# Substitutions in a minibinder against an archaeal ribulose-phosphate 3-epimerase

Target, ribulose-phosphate 3-epimerase: MIVCPSILTADYCNLGKVVDDAVAAGIEWIHLDVMDGNWVLNKTITFGPALISSIRKRVGSDIFLDCHLMVTNATDTWMQYVNAGVDLVIAHVEAVDDFSELIANLHDAGCQAGLVLNPATTLDDVLPLLPDLDLVLVMSVVPGKGGQSFMPEVEGKVRALRAAVDEQISQGGNQSP

Starting binder, 63 residues: QSSSFLKAEFISPSIDRDGRYIVHIPIDDDISILKALLEAAKNIDDSDDDLDEFFKLLKKKFQ

In silico complex, binder last:
């Protein structure tokens, strides 16, 4: 199990210290929530490639940067995040028309490809893509809505995805690019 | 702080292609909860029973 801190709620004027303290505590992954002000319901804007490049420079190469794109145009902009130094791009299945093409493009660029689904999205759209994916993120809430507790249906989806991953491993494994 | 939106997003589990669970949690200037979860995670394997225990711990820490 990996504990992956998100900087979403941090004081961005003190982000360097927050990140330094997390690294000193022994984290291996940082989660980067990118919102463009358009895709999420509450129109939140967080940060982009410039801030991410600064984090990469600060933490060095040993910290895994996972980048969650909550944006309308992931297929047009993913390269900017790779160039900023992320190790993984996670895009919403609901926001991408040709997810297989996005996976192939990320892998050709030497970046890992992740898929994220909203609570209402079933696994039916995910399972066909699973052999090509490096990671699947299950949203516990609808992006841009607040005030929710942890959802029991998220546990059921996570277990179903784990069972599907275990089945792939037992059949000869999936290979990282 | 953006309390209601941000609280709802801080428990978002991932599964990688090797079957590892990744748990996304918010951090701020006080990393005491992060340190406690990192220590707890050292004793958790990727079994379903240990995942249930870890989610129970998260619910207690972030209620």
């Amino acid at each position: 199990m990996i504990v992956c801190p998100s900087i979403l709620t941090a004081d961005y004027c003190n982000l360097g210290k927050v990140v330094d303290d997390a690294v000193a505590a022994g984290i291996e992954w940082i989660h980067l929530d990118v919102m463009d002000g358009n895709w999420v319901l509450n129109k939140t804007i967080t940060f982009g490639p410039a801030l991410i490049s600064s984090i990469r420079k600060r933490v060095g190469s040993d910290i895994f940067l996972d980048c969650h794109l909550m944006v309308t145009n992931a297929t047009d902009t993913w390269m900017q995040y790779v160039n900023a130094g992320v190790d993984l791009v996670i895009a919403h299945v609901e926001a991408v028309d040709d997810f297989s093409e996005l996976i192939a493009n990320l892998h050709d660029a030497g970046c890992q490809a992740g898929l994220v689904l909203n609570p209402a999205t079933t696994l039916d759209d995910v399972l066909p893509l699973l052999p090509d994916l490096d990671l699947v993120l299950v949203m516990s809430v609808v992006p841009g809505k607040g005030g929710q507790s942890f959802m029991p249906e998220v546990e059921g989806k996570v277990r179903a995805l784990r069972a599907a991953v275990d089945e792939q491993i037992s059949q000869g494994g999936n290979q990282s690019p | 702080q953006s309390s209601s939106f941000l609280k709802a997003e801080f428990i978002s589990p991932s599964i990688d292609r090797d079957g590892r669970y990744i748990v996304h949690i918010p951090i701020d200037d006080d990393i005491s909860i992060l340190k406690a979860l990192l220590e707890a995670a050292k004793n958790i394997d990727d079994s379903d029973d240990d995942l249930d225990e870890f989610f129970k711990l998260l619910k207690k820490k972030f209620q």

The modelled site centred on two target strands, Ile2 to Ser6 and Leu135 to Val138. The binder's first strand paired with target Val136 and Val138, and its second with target Ile2, Cys4 and Ser6. The binder's second helix covered a nonpolar patch around target Val3 and Ala25, while its third faced target Glu155 and Arg159.

All structures and outcomes described here were computed rather than measured, with each prediction scored at the binding interface. Each variant was made from, and compared with, the best design so far, called the reference. All substitutions were in the binder.

## 1. p.Asp18Lys

The p.Asp18Lys variant scored level with the starting design and was not kept. In this binder loop, aspartate only grazed target Ile169, and lysine merely brushed target Ile169 and Pro177. With so little contact, the sign of the charge apparently mattered little.

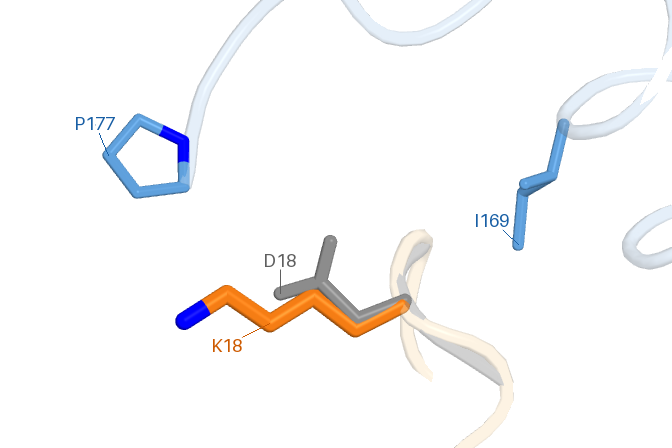
The p.Asp18Lys substitution, with the old side chain in gray, the new one in orange, and target Ile169 and Pro177 in blue. Dashes in these pictures mark polar contacts in a single prediction; the text counts only contacts that most of the models share.

## 2. p.Asp52Glu

Introducing p.Asp52Glu into the third helix made no appreciable difference, and the reference stayed. Binder Asp52 had formed a salt bridge with target Arg159 while lying near the similarly charged target Glu155. The longer glutamate did neither, so the loss of an attraction may have been offset by relief of a repulsion.

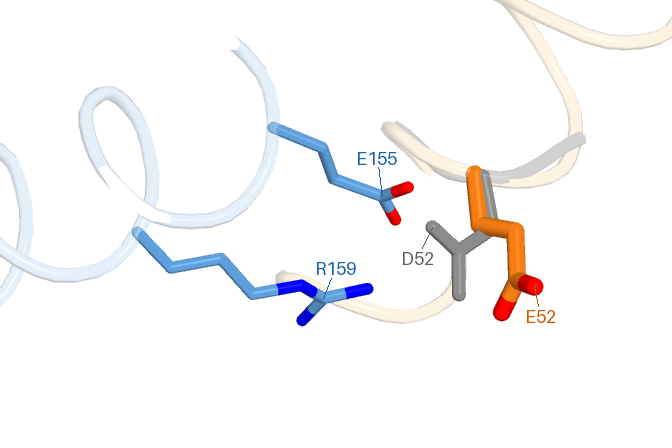
The p.Asp52Glu substitution with target Glu155 and Arg159.

## 3. p.Asp16Val, p.Gly19Tyr and p.Asp48Tyr

Together, p.Asp16Val, p.Gly19Tyr and p.Asp48Tyr scored far below the reference and were discarded. Binder Asp16, in the first strand, had made only marginal contact. Binder Gly19, in the second, had hydrogen-bonded through its backbone to target Arg162, and binder Asp48, in the third helix, had formed a salt bridge with target Arg159.

The variant could not be placed reliably on the target, leaving its contacts unknown. Crowding where glycine had been and removal of the salt bridge were both plausible causes, but no substitution could be singled out.

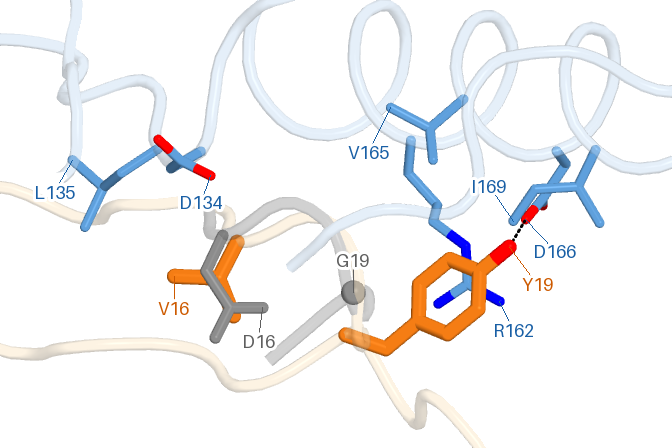
The p.Gly19Tyr and p.Asp16Val substitutions with target Asp134, Leu135, Arg162 and Val165.

## 4. p.Leu6Phe, p.Ile25Ala and p.Leu38Asp

The variant carrying p.Leu6Phe, p.Ile25Ala and p.Leu38Asp scored far below the reference and was dropped. In the binder's second strand, Ala25 kept a backbone hydrogen bond to target Ser6 but lost isoleucine's bond to target Cys4 and its packing against target Val3. In the second helix, leucine had covered target Val3, Ala25 and Ile27, a patch that aspartate hardly reached.

Uncovering this nonpolar surface and placing a charge beside it probably outweighed the new contacts of Phe6, in the binder's first helix, with target Leu8 and Thr9.

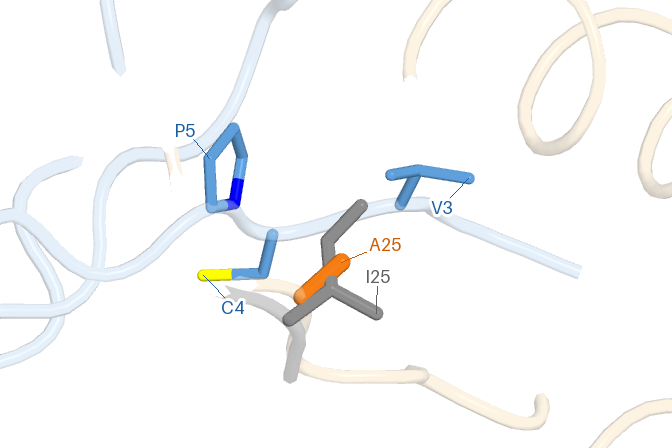
The p.Ile25Ala substitution with target Val3, Cys4 and Pro5.

## 5. p.Ile27Gly

With p.Ile27Gly, the design scored below the reference, which was retained. In the loop after the binder's second strand, isoleucine had rested against target Pro5 and Val18. Glycine preserved the backbone hydrogen bond to target Ser6 but had no side chain to cover those residues. Lost packing, perhaps with a more flexible loop, was the likely cost.

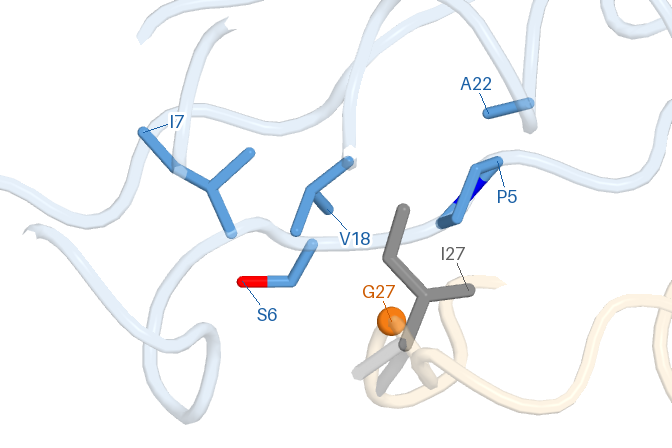
The p.Ile27Gly substitution with target Pro5, Ser6 and Val18.

## 6. p.Asp28Glu

The loop substitution p.Asp28Glu scored below the reference and was set aside. Aspartate had only skimmed target Val18, and glutamate found no consistent partner, so local contacts did not explain the result. Farther away, binder Gly19 lost its hydrogen bond to target Arg162.

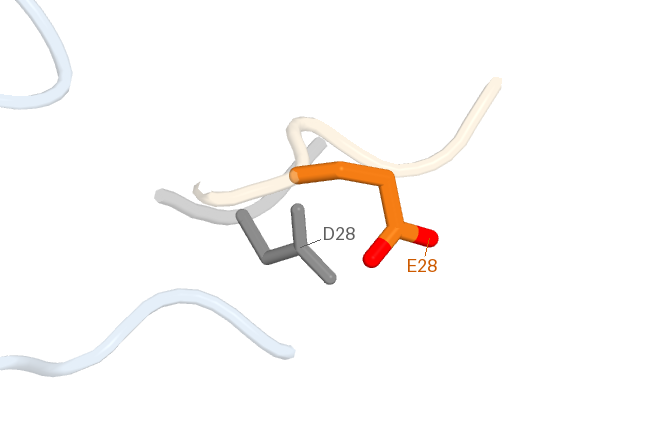
The p.Asp28Glu substitution, with no target residue near enough to be drawn.

## 7. p.Ala8Ser

The p.Ala8Ser variant scored on a par with the reference and was not adopted. Alanine, in a binder loop, had lightly touched target Ser140 and Val141. Serine hydrogen-bonded through its backbone to target Ser140 and through its hydroxyl to the backbone of target Gln148. Such bonds often just replace bonds to water, which may explain why they brought no gain.

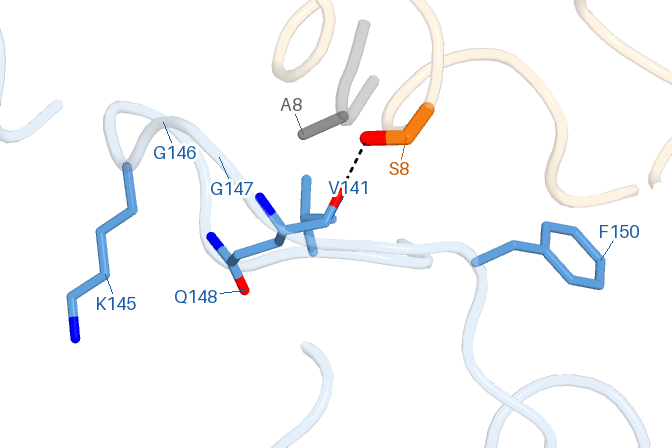
The p.Ala8Ser substitution with target Val141, Gly147, Gln148 and Phe150.

## 8. p.Asp29Glu, p.Lys35Arg and p.Ile44Val

Combining p.Asp29Glu, p.Lys35Arg and p.Ile44Val left the design level with the reference, and none was carried forward. Glu29, in a binder loop, kept the hydrogen bond to target Asn14 and added packing against target Asn14 and Val18, but remained near the negative charge of target Asp11. Binder Arg35, in the second helix, still met target Ala25, and binder Val44, in a loop, still met target Met1. Each position had largely preserved its chemistry.

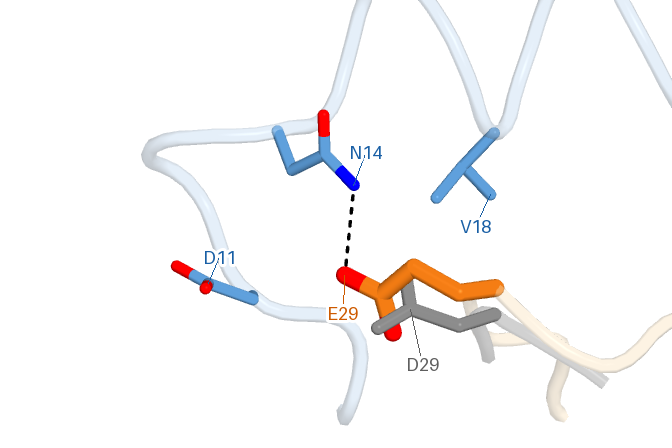
The p.Asp29Glu substitution with target Asp11, Asn14 and Val18.

## 9. p.Ile27Leu and p.Ala41Trp

The pair p.Ile27Leu and p.Ala41Trp scored below the reference and was rejected. Leucine retained isoleucine's contacts and also reached target Ala22. Tryptophan, in the second helix, lay against target Met1 and Val3, which alanine had scarcely touched.

Elsewhere, however, the binder lost hydrogen bonds from its Gly19 to target Arg162 and from its Asp29 to target Asn14. The altered shape and bulk may have disturbed the wider fit, although the two effects could not be separated.

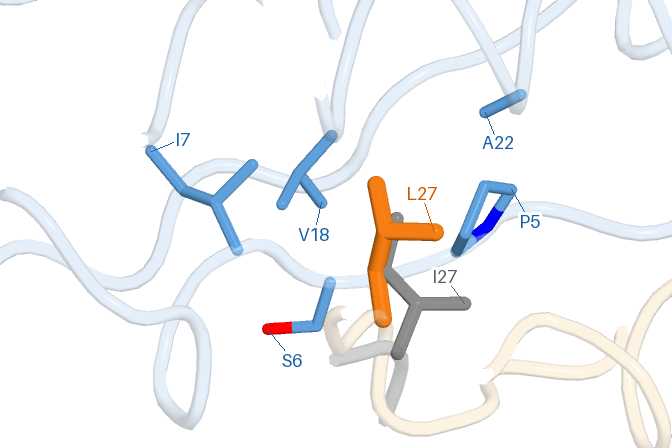
The p.Ile27Leu substitution with target Pro5, Val18 and Ala22.

## 10. p.Asp16Arg, p.Tyr21Val and p.Ile27Tyr

A variant with p.Asp16Arg, p.Tyr21Val and p.Ile27Tyr scored about the same as the reference and did not replace it. Binder Arg16 reached target Trp29. In the second strand, binder Val21 kept the contact with target Met1 and the pairing with target Ile2, but gave up tyrosine's contacts with target Val158 and Arg162. Binder Tyr27 covered target Pro5, Val18 and Ala22 and hydrogen-bonded to the backbone of that valine. Gains and losses may have cancelled, so no substitution was shown to be neutral alone.

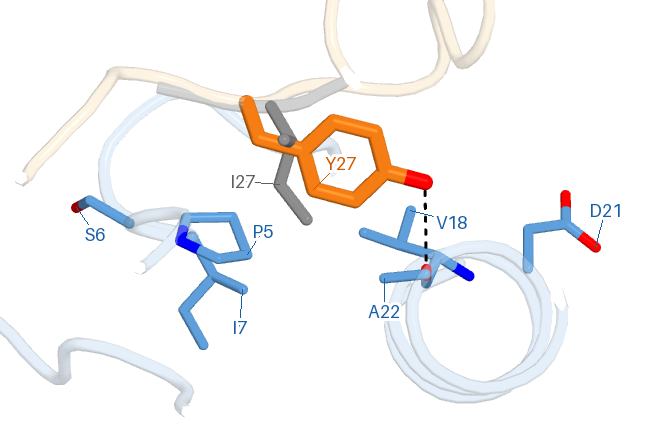
The p.Ile27Tyr substitution with target Pro5, Val18, Asp21 and Ala22.

## 11. p.Arg17Lys

After p.Arg17Lys the design scored level with the reference, and arginine stayed. From its binder loop, arginine had formed a salt bridge with target Asp134 and hydrogen bonds to the target backbone from Pro131 to Leu133. Lysine retained only the backbone pairing and packing with target Asp134. The arginine's polar network therefore seemed to contribute less than its extent suggested.

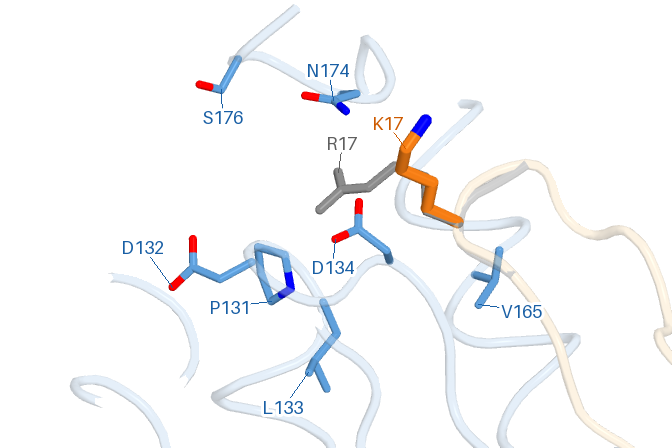
The p.Arg17Lys substitution with target Pro131, Asp132, Leu133 and Asp134.

## 12. p.Asp45Gly

The p.Asp45Gly variant scored above the reference and took its place. Aspartate, in the loop between the binder's second and third helices, had no stable target contact, and glycine only grazed target Met1, so direct contacts explained little. Elsewhere, binder Leu51 settled against target Met1 and binder Ile22 against target Cys4, while binder Tyr21 lost its hydrogen bond to target Arg162. Glycine's backbone freedom, or the removal of a charge from an acidic stretch, may have let the binder seat itself better.

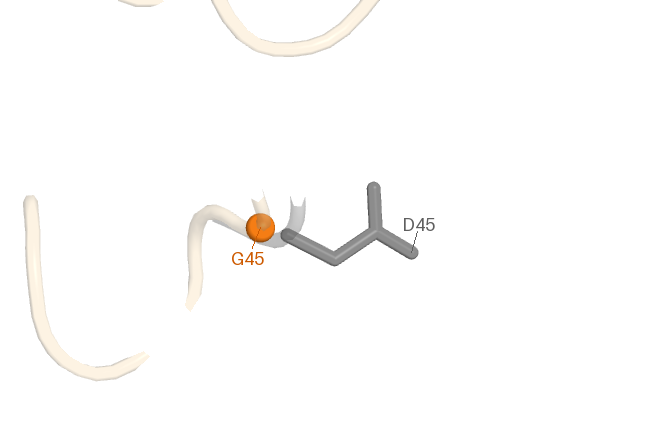
The p.Asp45Gly substitution, with no target residue close enough to be shown.

## 13. p.Tyr21Arg

On the new reference, p.Tyr21Arg scored far below its parent and was discarded. Tyrosine had lain against target Met1, Val158 and Arg162. Arginine maintained the backbone pairing with target Ile2 but lost that packing and brought a positive charge close to target Arg162. Since valine had been tolerated here in variant 10, albeit with other substitutions, charge repulsion probably added to the cost of losing the ring.

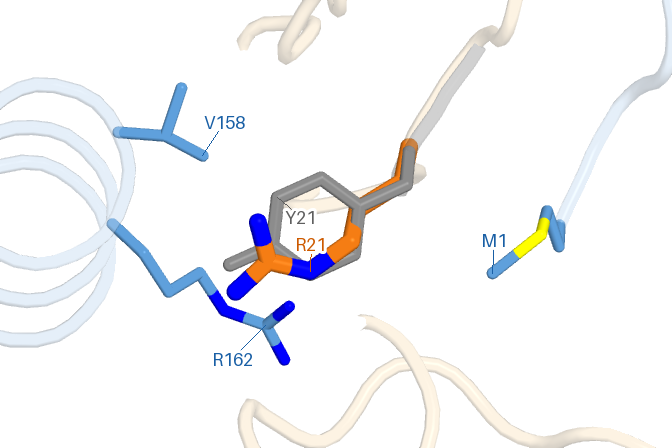
The p.Tyr21Arg substitution with target Met1, Val158 and Arg162.

## 14. p.Ile15Val, p.Val23Ile and p.His24Ile

The strand substitutions p.Ile15Val, p.Val23Ile and p.His24Ile together scored above the reference, and all were carried forward. Binder Val15 stayed against target Leu161, Arg162 and Val165 but no longer reached target Val158. Binder Ile23 made the same contacts as valine had. Binder Ile24 gave up histidine's hydrogen bond to target His31 and extended its packing from target Cys4 and His31 to target Leu137.

A nonpolar, β-branched residue favors strand geometry and may have suited this surface better than histidine, but no variant isolated its contribution.

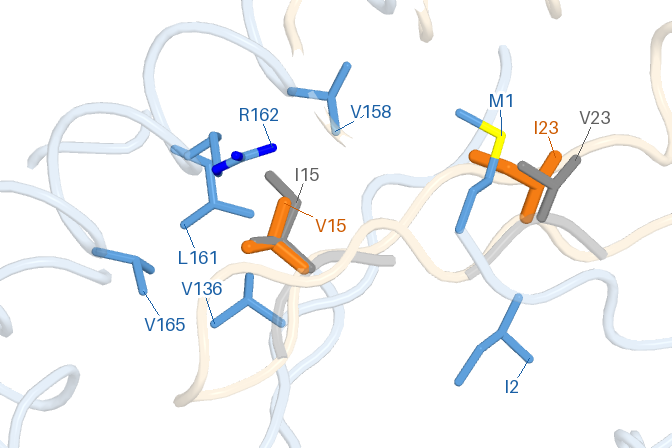
The p.Ile15Val and p.Val23Ile substitutions with target Met1, Val136, Val158, Leu161, Arg162 and Val165.

## 15. p.Asp18Ser, p.Tyr21Asn and p.Ile44Val

With p.Asp18Ser, p.Tyr21Asn and p.Ile44Val, the design scored far below the reference and was not kept. Binder Ser18 remained peripheral, and binder Val44 rested on target Met1. Binder Asn21 touched target Met1 and hydrogen-bonded to target Arg162, but lost the ring's packing against target Val158 and Arg162.

Changes at binder positions 18 and 44 had been tolerated earlier, which pointed to asparagine without proving it responsible. A small polar residue may have suited this strand position less well than either tyrosine or valine.

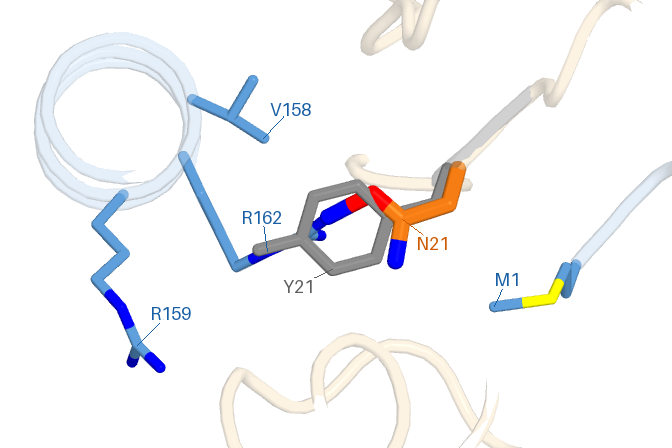
The p.Tyr21Asn substitution with target Met1, Val158, Arg159 and Arg162.

## 16. p.Ile22Val and p.Ile44Leu

The combination of p.Ile22Val and p.Ile44Leu scored above the reference and succeeded it. In the second strand, binder Val22 kept the contacts with target Ile2 and Trp29 and also met target Leu135. Binder Leu44, like the isoleucine before it, only brushed target Met1. Elsewhere, binder Tyr21 regained contact with target Met1, and binder Phe55 reached target Val158. Subtle repacking was a plausible cause, though neither substitution could be credited alone.

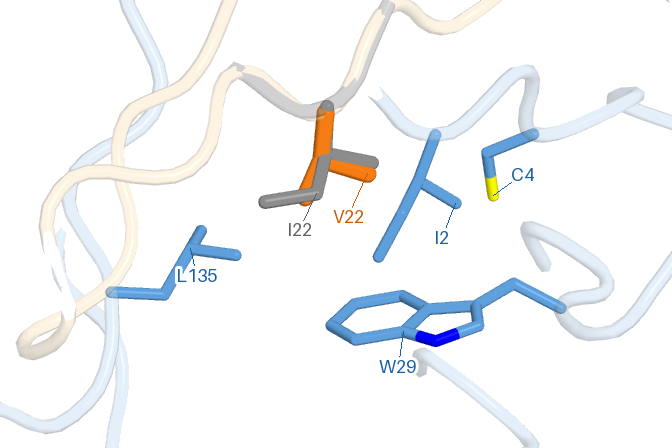
The p.Ile22Val substitution with target Ile2, Cys4, Trp29 and Leu135.

## The resulting design

Variant 16 was the best overall and scored far above the starting design, with a confidently predicted interface. It carried p.Ile15Val, p.Ile22Val, p.Val23Ile, p.His24Ile, p.Ile44Leu and p.Asp45Gly.

Final binder: QSSSFLKAEFISPSVDRDGRYVIIIPIDDDISILKALLEAAKNLGDSDDDLDEFFKLLKKKFQ

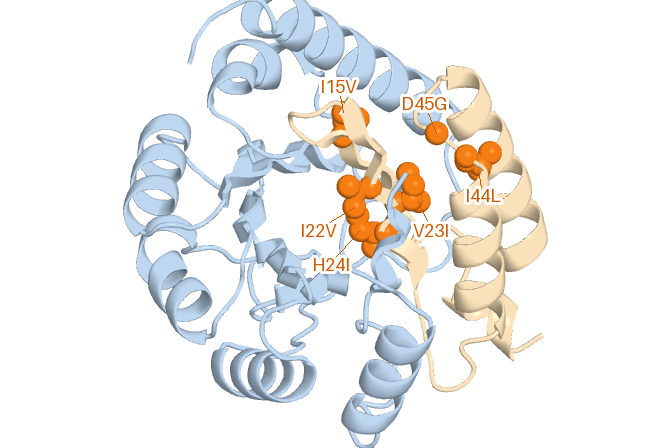
The whole final complex, with the target in pale blue, the binder in pale orange, and side chains that differ from the start as orange spheres.

## What the target wants from a binder

The predictions favored backbone pairing along both target strands, through binder positions 13, 15 and 17 on one side and 21, 23, 25 and 27 on the other. The best design had β-branched nonpolar side chains at binder positions 15 and 22 to 25, with leucine at 44 and glycine at 45 in the loop between helices. It also kept binder Tyr21 against target Met1, Val158 and Arg162, binder Ile27 over target Pro5 and Val18, and binder Leu38 on the patch around target Val3.

The predictions disfavored arginine at binder position 21, glycine at 27 and, for unclear reasons, glutamate at 28. Combined substitutions suggested, less firmly, avoiding asparagine at binder position 21, a small side chain at 25, a charge at 38 and large aromatic residues at 19, 41 or 48. Polar contacts gained or lost at binder positions 8, 17 and 52 made little difference. Overall, the predictions favored well-fitted nonpolar packing around the paired strands over additional hydrogen bonds at the edges.